# A nanobody against an acyl-CoA thioesterase

The starting design is a nanobody, numbered sequentially along its chain, that sits against an acyl-CoA thioesterase from Alphaproteobacteria. All structures and outcomes here are model predictions, untested by experiment.

Target sequence: MKHTGVMTFTVGWGDCSPSGAVFYPNYFRWFDAAMWNFFDQADWPLRAMEAEHGNVGLPLIETHVNFKRPCRLHDLLRLETSITAFARKTLDMSHTLFNGDKIAIEASDIRFWGVKHPDGSGRLKAALIPEKVVTYFSV

Starting nanobody: EVQLVESGGGLVQPGGSLRLSCAASGGTSSSYFSGWFRQAPGKEREFVAAIDTEYGSKAYADSVKGRFTISADNSKNTAYLQMNSLKPEDTAVYYCAKADDDGFTDWGQGTLVTVSS

This is the structural model for those sequences.
């Protein structure tokens, strides 16, 4: 895959547990933000795809995480995100979180292509990923 | 205020299985995650698995990928960790925790898992 999203940020107190270490659920919130940012930086924002393709998000099914080093208050982090694979209704994304020059976390997400459920409930269902979307991110 | 009680720990041979339970009582919160951590002797506490109890999305440490499965029963306020294909390096005290927007504020007392011949 040719596109890579990048987010750079500094760990603040709102990101940490009382010990000063990053509160573990915030890593997953950062992965979700990085997913949205990836599409923005690839010049095809997900929020723009609703009219053409009906997409309303990429809900997380599962992530696998390798925590190599802790992150703490005031650390400067760089989160790199890319699509690694497409299936029919799902895609895989990788996240690499750098703390300085060292890798702190590696993660692999499985996410589904979400559209509004036709029952009007506000629930999402998995739908086929449009071929044009797959082609756009495969080059 | 929220009390977490782990159960299911014990001694098991390599390759064996155990199922840990974490029952929560005594409070309410907007907690979105139930999680499991472990601490081996002489080592720091490490993440094992977590589940988003609202949406069901799951996170696992790479060291347990394919061997452990986290689940939750929201009607019982209980999270489960099914541990299969256990290895000696899985030996640790296992702690459950619940997290909300303010962090992991509730921890259990821990349950010992020993994987040995």
């Amino acid at each position: 895959m040719k596109h890579t999203g990048v987010m750079t940020f500094t760990v603040g107190w709102g990101d940490c547990s009382p010990s000063g270490a990053v509160f573990y659920p915030n890593y997953f919130r950062w992965f979700d933000a990085a997913m949205w940012n990836f599409f923005d930086q690839a010049d095809w924002p997900l929020r723009a795809m609703e009219a053409e393709h009906g997409n309303v998000g990429l809900p997380l099914i599962e992530t696998h995480v390798n925590f190599k080093r802790p992150c703490r208050l005031h650390d400067l982090l760089r989160l790199e995100t890319s699509i690694t694979a497409f299936a029919r209704k799902t895609l895989d994304m990788s996240h690499t979180l750098f703390n300085g020059d060292k890798i702190a976390i590696e993660a692999s997400d499985i996410r589904f292509w979400g559209v509004k459920h036709p029952d009007g409930s506000g629930r999402l269902k998995a739908a086929l990923i449009p071929e044009k979307v797959v082609t756009y991110f495969s080059v | 205020e929220v009390q977490l009680v782990e159960s299911g720990g014990g001694l098991v041979q390599p390759g064996g299985s155990l199922r840990l339970s974490c029952a929560a009582s005594g409070g309410t919160s907007s907690s979105y995650f139930s999680g499991w951590f472990r601490q081996a002797p002489g080592k720091e506490r490490e993440f094992v698995a977590a589940i988003d109890t609202e949406y069901g999305s799951k996170a696992y440490a790479d060291s347990v990928k394919g061997r452990f499965t986290i689940s939750a029963d929201n009607s019982k306020n209980t999270a489960y960790l099914q541990m299969n294909s256990l290895k000696p390096e899985d030996t640790a005290v296992y702690y459950c925790a619940k997290a909300d927007d303010d962090g992991f504020t509730d921890w259990g007392q821990g349950t010992l898992v020993t994987v040995s011949s």

The nanobody meets two surfaces. Its Lys58, Tyr60 and Asp62 form backbone hydrogen bonds with a target strand, at Thr63 and Val65. Its Phe33, Phe37, Phe47, Ala59, Ala99 and Phe104 cover a hydrophobic patch on the target, made of loop residue Phe23 and helical residues Tyr24, Pro25 and Phe28.

Each mutant carries two nanobody replacements and is compared with the working design, the best so far. Only a favored mutant is carried forward.

## CDR3 and CDR2 at the patch and strand

We begin with Asp101 to Trp and Gly103 to Tyr, both in CDR3. Asp101 forms a salt bridge with target Arg29, and Gly103 grazes target Phe23. Predicted affinity is lower. No reliable pose emerges; losing the charge pair or crowding the loop with rings could be responsible.

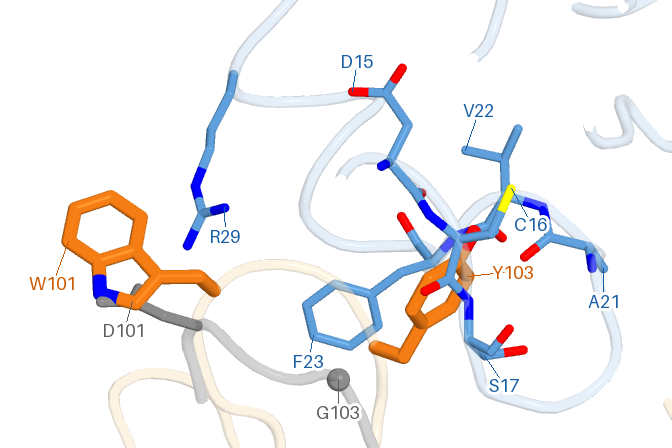
Asp101 to Trp and Gly103 to Tyr, overlaid on the earlier pose near target Phe23 and Arg29, with old side chains gray, new ones orange and target residues blue. These views use one predicted model apiece and draw its polar contacts as dashes; the text counts only contacts that most of the models share.

In CDR2, Ser57 to Phe is paired with Ala59 to Val. The old residues rest against target Leu60 and Phe28, respectively. The calculation disfavors this mutant. Its placement is uncertain, perhaps because larger side chains hold the segment away from the target strand.

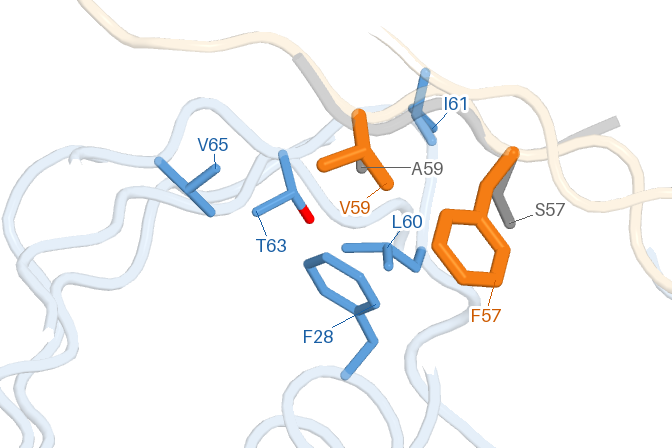
Ser57 to Phe and Ala59 to Val, near target Phe28 and Leu60.

Next, Asp100 to Ala and Gly103 to Gln replace residues that only brush target Phe23. Predicted affinity increases, and this becomes the working design. Ala100 makes no lasting contact, while Gln103 lightly touches target Pro18 and Phe23. Such slight contacts do not explain the gain.

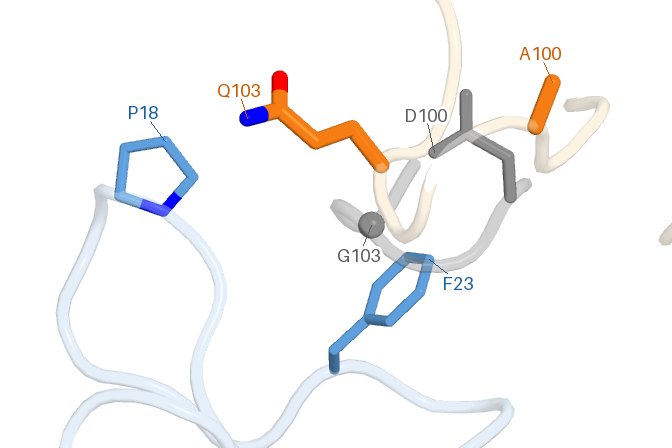
Asp100 to Ala and Gly103 to Gln, near target Pro18 and Phe23.

Ser57 to Pro comes with Phe104 to Trp. The serine lies against target Leu60, and the phenylalanine now against target Phe23 and Pro25. Predicted affinity is far lower, with no dependable pose. Proline may distort the backbone leading into the strand pairing, or tryptophan may overfill its space.

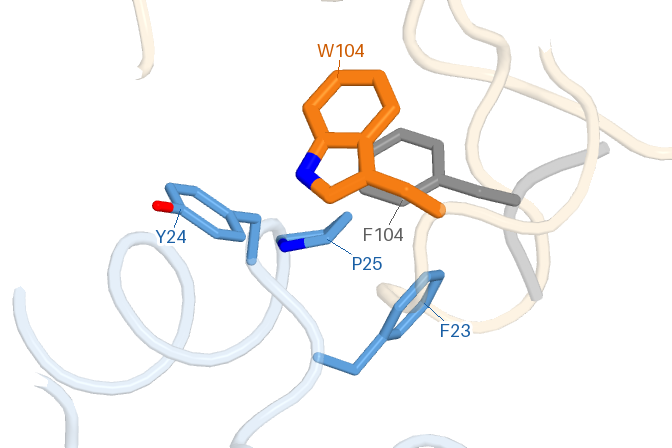
Phe104 to Trp, overlaid on the earlier pose beside target Phe23, Tyr24 and Pro25.

Ser57 to Val and Lys58 to Trp alter neighbors: the serine contacts target Leu60, and the lysine's backbone bonds to target Ile61 and Thr63. This mutant is strongly disfavored by the calculation. The model cannot place it convincingly. Branched or bulky side chains may fit poorly where the two backbones approach.

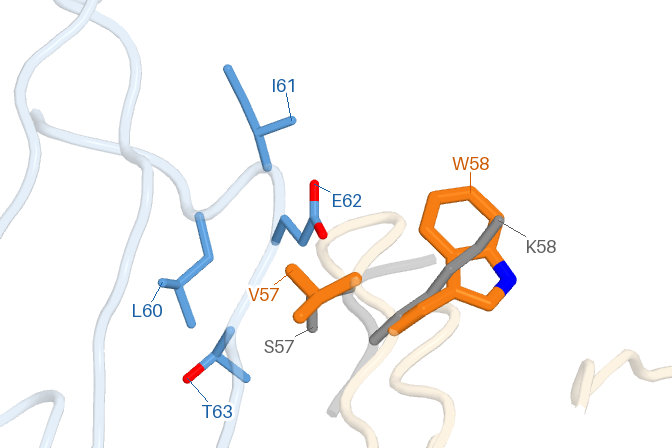
Ser57 to Val and Lys58 to Trp, beside target Leu60 through Thr63.

Now take Ser57 to Ala, beside target Leu60, with Thr105 to Glu, at a CDR3 position lacking steady target contact. Predicted affinity is higher, so both replacements are kept. Ala57 retains the leucine contact and Glu105 skims target Ser17, although nanobody Phe47 loses its packing on target Tyr24. A small nonpolar side chain plausibly suits the leucine, but either replacement could supply the gain.

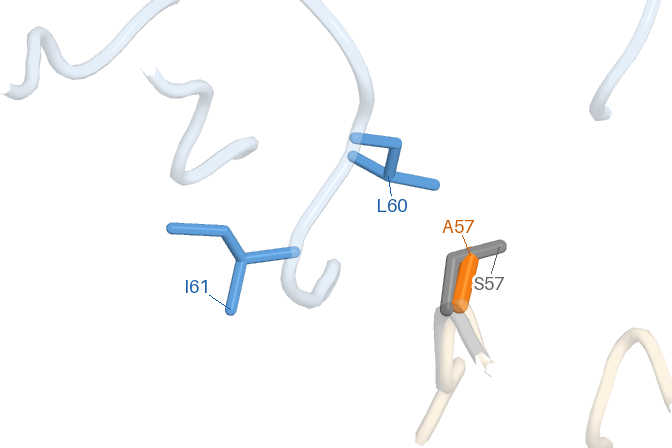
Ser57 to Ala, beside target Leu60 and Ile61.

## CDR1 and the loops around the aromatic patch

Phe33 to Trp, in CDR1, accompanies Phe104 to His. Phe33 covers target Pro25 and Phe28, whereas Phe104 by now only grazes target Phe23. The calculation favors the pair, and the working design adopts it.

Trp33 lies against target Tyr24 and Pro25, and His104 brushes target Pro18 and Phe23. Nanobody Phe47 shifts from target Phe28 back to Tyr24, and nanobody Gln103 gains a hydrogen bond to the backbone of target Cys16. The broader indole ring may fit the patch better, though its contribution is not isolated.

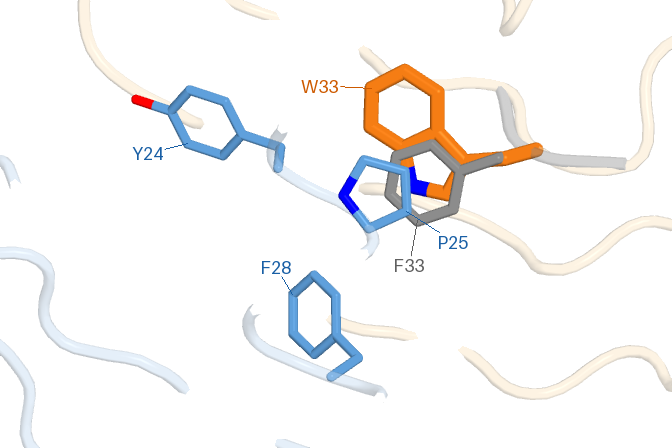
Phe33 to Trp, with target Tyr24, Pro25 and Phe28.

Gly56 to Asp and Asp102 to Asn change residues in glancing contact with target Ile61 and Phe23, respectively. Predicted affinity decreases. Those light contacts persist, and Asn102 also approaches target Arg29, but nanobody Phe47 leaves target Tyr24 and Gln103 loses its bonds to the backbone of target Trp13 and Cys16. Asp102 may help hold CDR3 in shape.

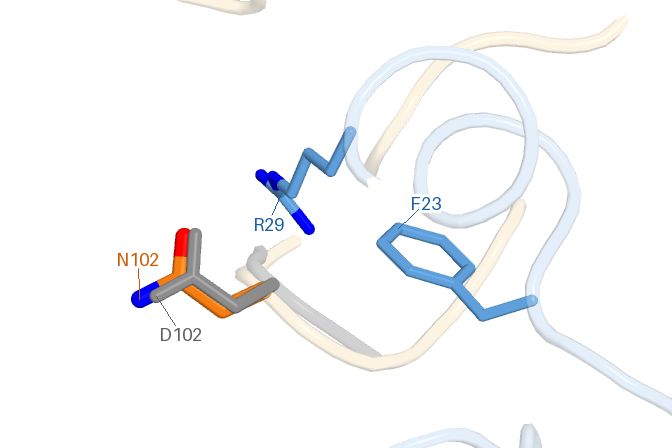
Asp102 to Asn, near target Phe23 and Arg29.

Consider Ala99 to Gly with Gln103 to Phe. The alanine just reaches target Phe23; the glutamine bonds to the backbone of target Trp13 and Cys16. The result is lower predicted affinity. Gly99 loses steady contact and Phe103 merely skims target Gly14 and Phe23, although nanobody Trp33 gains packing on that phenylalanine. A phenyl ring cannot replace an amide's hydrogen bonds, which likely contributes.

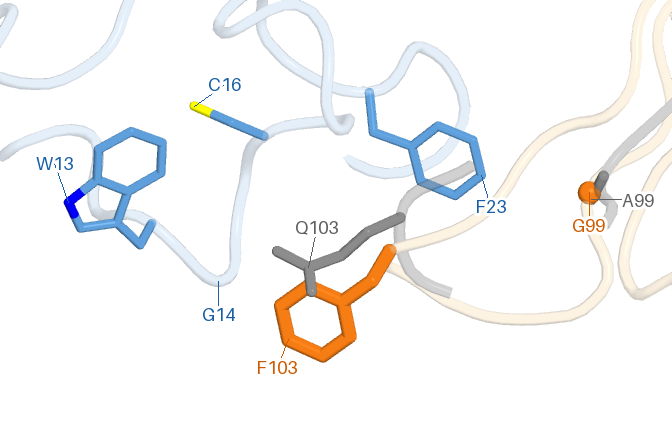
Ala99 to Gly and Gln103 to Phe, near target Trp13, Gly14, Cys16 and Phe23.

## The strand edge and neighboring loops

Lys58 to Thr changes the residue paired with target Ile61 and Thr63, while Asp101 to Glu lengthens one now only brushing target Phe23. Predicted affinity falls sharply. Without a trustworthy pose the cause is unclear, though threonine gives up lysine's length and positive charge near target Glu62.

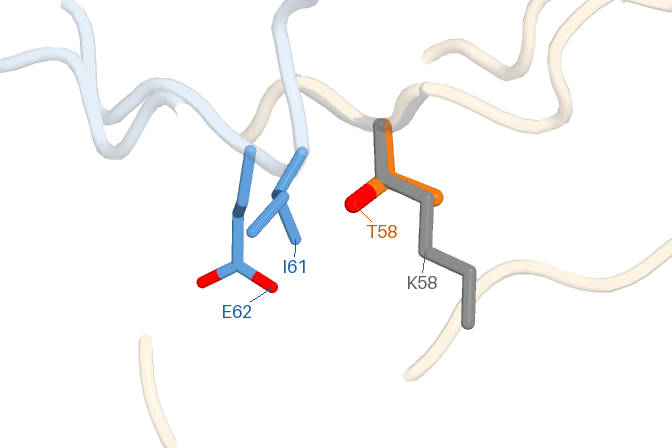
Lys58 to Thr, overlaid on the earlier pose beside target Ile61 and Glu62.

Ala59 to Arg is combined with Gln103 to Gly. Ala59 sits against target Phe28, and Gln103 bonds to the backbone of target Trp13 and Cys16. The calculation strongly disfavors the combination and finds no convincing pose. Arginine probably brings too much bulk and charge to a hydrophobic contact, and glycine has no side chain to make those bonds.

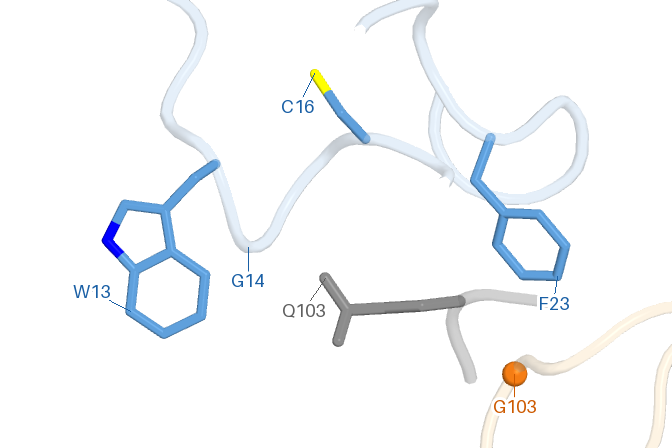
Gln103 to Gly, overlaid on the earlier pose near target Trp13, Gly14, Cys16 and Phe23.

Ala57 to Tyr and Ala99 to Val enlarge residues that touch target Leu60 and, lightly, Phe23. Predicted affinity is much lower. Yet new packing appears: Tyr57 reaches target Phe28 as well as Leu60, Val99 meets target Pro25, and nanobody Tyr55 meets target Arg29. Gln103 settles against target Phe23 but loses its bonds to Trp13 and Cys16. Added bulk may gain contacts while displacing more useful ones.

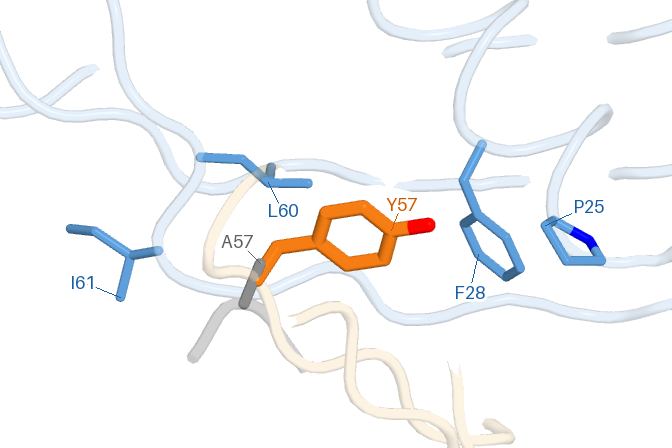
Ala57 to Tyr, near target Pro25, Phe28, Leu60 and Ile61.

Lys58 to Ser is tried alongside Asp102 to Asn. The lysine pairs with target Ile61 and Thr63, and the aspartate grazes target Phe23. Predicted affinity decreases greatly. Both positions keep those contacts, and nanobody Glu105 gains a bond to the backbone of target Tyr24. However, nanobody Phe47 leaves that tyrosine and Gln103 releases target Cys16. These losses also appeared in the earlier Asn102 mutant, so serine may not be solely responsible.

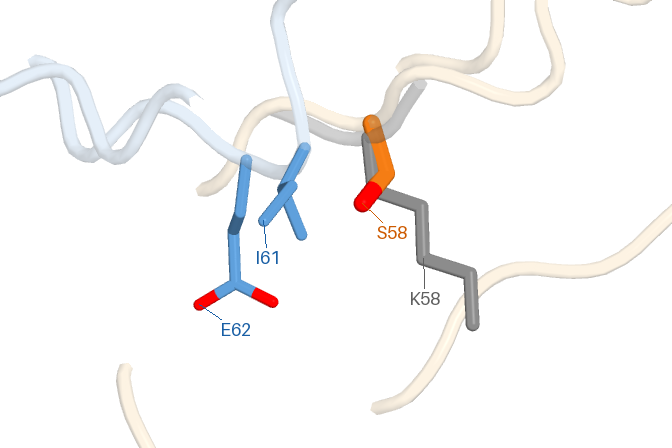
Lys58 to Ser, beside target Ile61 and Glu62.

Tyr32 to Glu and Gly56 to Leu affect the margins, where the tyrosine skims target Phe23 and Pro25 and the glycine skims target Ile61. Predicted affinity is essentially unchanged, and the working design stays. Glu32 has no steady contact, Leu56 still only brushes the isoleucine, and nanobody Gln103 adds packing against target Cys16. Both positions may matter little, or their effects may cancel.

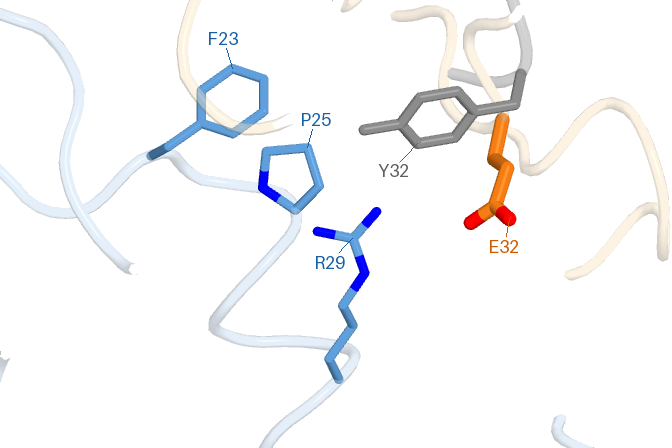
Tyr32 to Glu, near target Phe23, Pro25 and Arg29.

Asp52 to Asn changes a CDR2 residue without steady target contact, and Lys58 to Arg changes the backbone partner of target Ile61 and Thr63. Predicted affinity increases, and both are retained.

Asn52 stays clear of the target, and Arg58 preserves the pairing. Nanobody Trp33 adds packing on target Phe28, and Ala99 on target Tyr24 and Pro25, while Gln103 gives up target Trp13 and Cys16. Closer coverage of the patch may explain the gain. A more positive CDR2 could also suit target Glu62, although no salt bridge is seen.

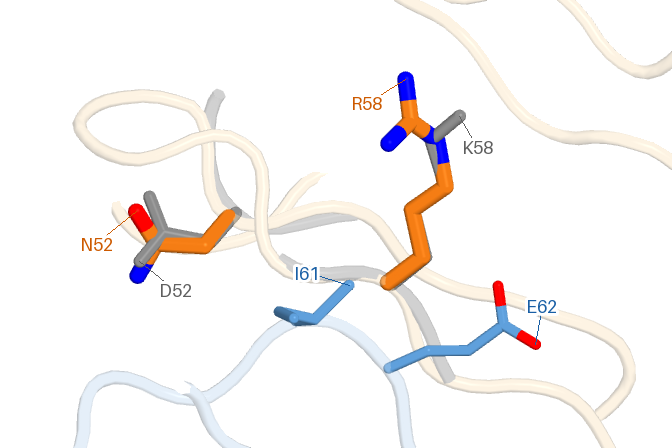
Asp52 to Asn and Lys58 to Arg, with target Ile61 and Glu62.

## The whole interface

This last mutant is the best overall, with a confidently modelled interface and far higher predicted affinity than the start. It carries Trp33, Asn52, Ala57, Arg58, Ala100, Gln103, His104 and Glu105.

Final nanobody: EVQLVESGGGLVQPGGSLRLSCAASGGTSSSYWSGWFRQAPGKEREFVAAINTEYGARAYADSVKGRFTISADNSKNTAYLQMNSLKPEDTAVYYCAKAADDQHEDWGQGTLVTVSS

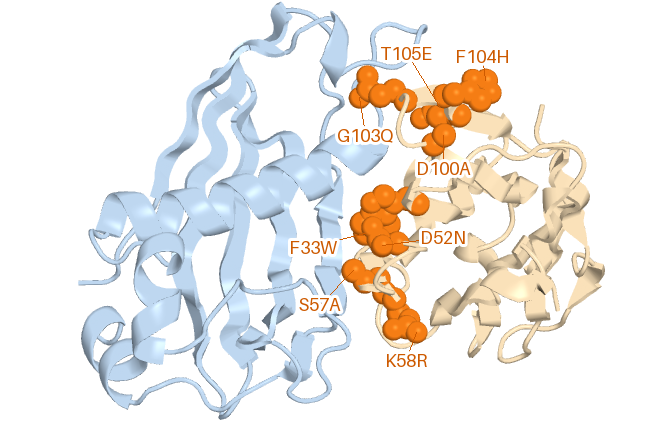
The final complex, with the target pale blue, the nanobody pale orange and side chains that differ from the start as orange spheres.

Along the target strand, the predictions favor backbone pairing through nanobody positions 58, 60 and 62, with a long, positive side chain at 58. Alanine suits positions 57 and 59, against target Leu60 and Phe28.

Over the patch, they favor aromatic cover from nanobody Trp33 and Phe37, with small Ala99 against target Phe23, Tyr24 and Pro25. Nanobody Phe47 rests on target Phe67. Position 103 appears to want a flexible polar side chain: Gln103 finally bonds to target Asn26 and the backbone of Gly14, and joins Glu105 against target Phe23.

Because replacements came in pairs, these preferences are inferences. The predictions argue against bulk or proline at 57, enlarging 59, losing the positive side chain at 58, glycine or valine at 99, replacing Asp101 or Asp102, a ring or glycine at 103, and tryptophan at 104.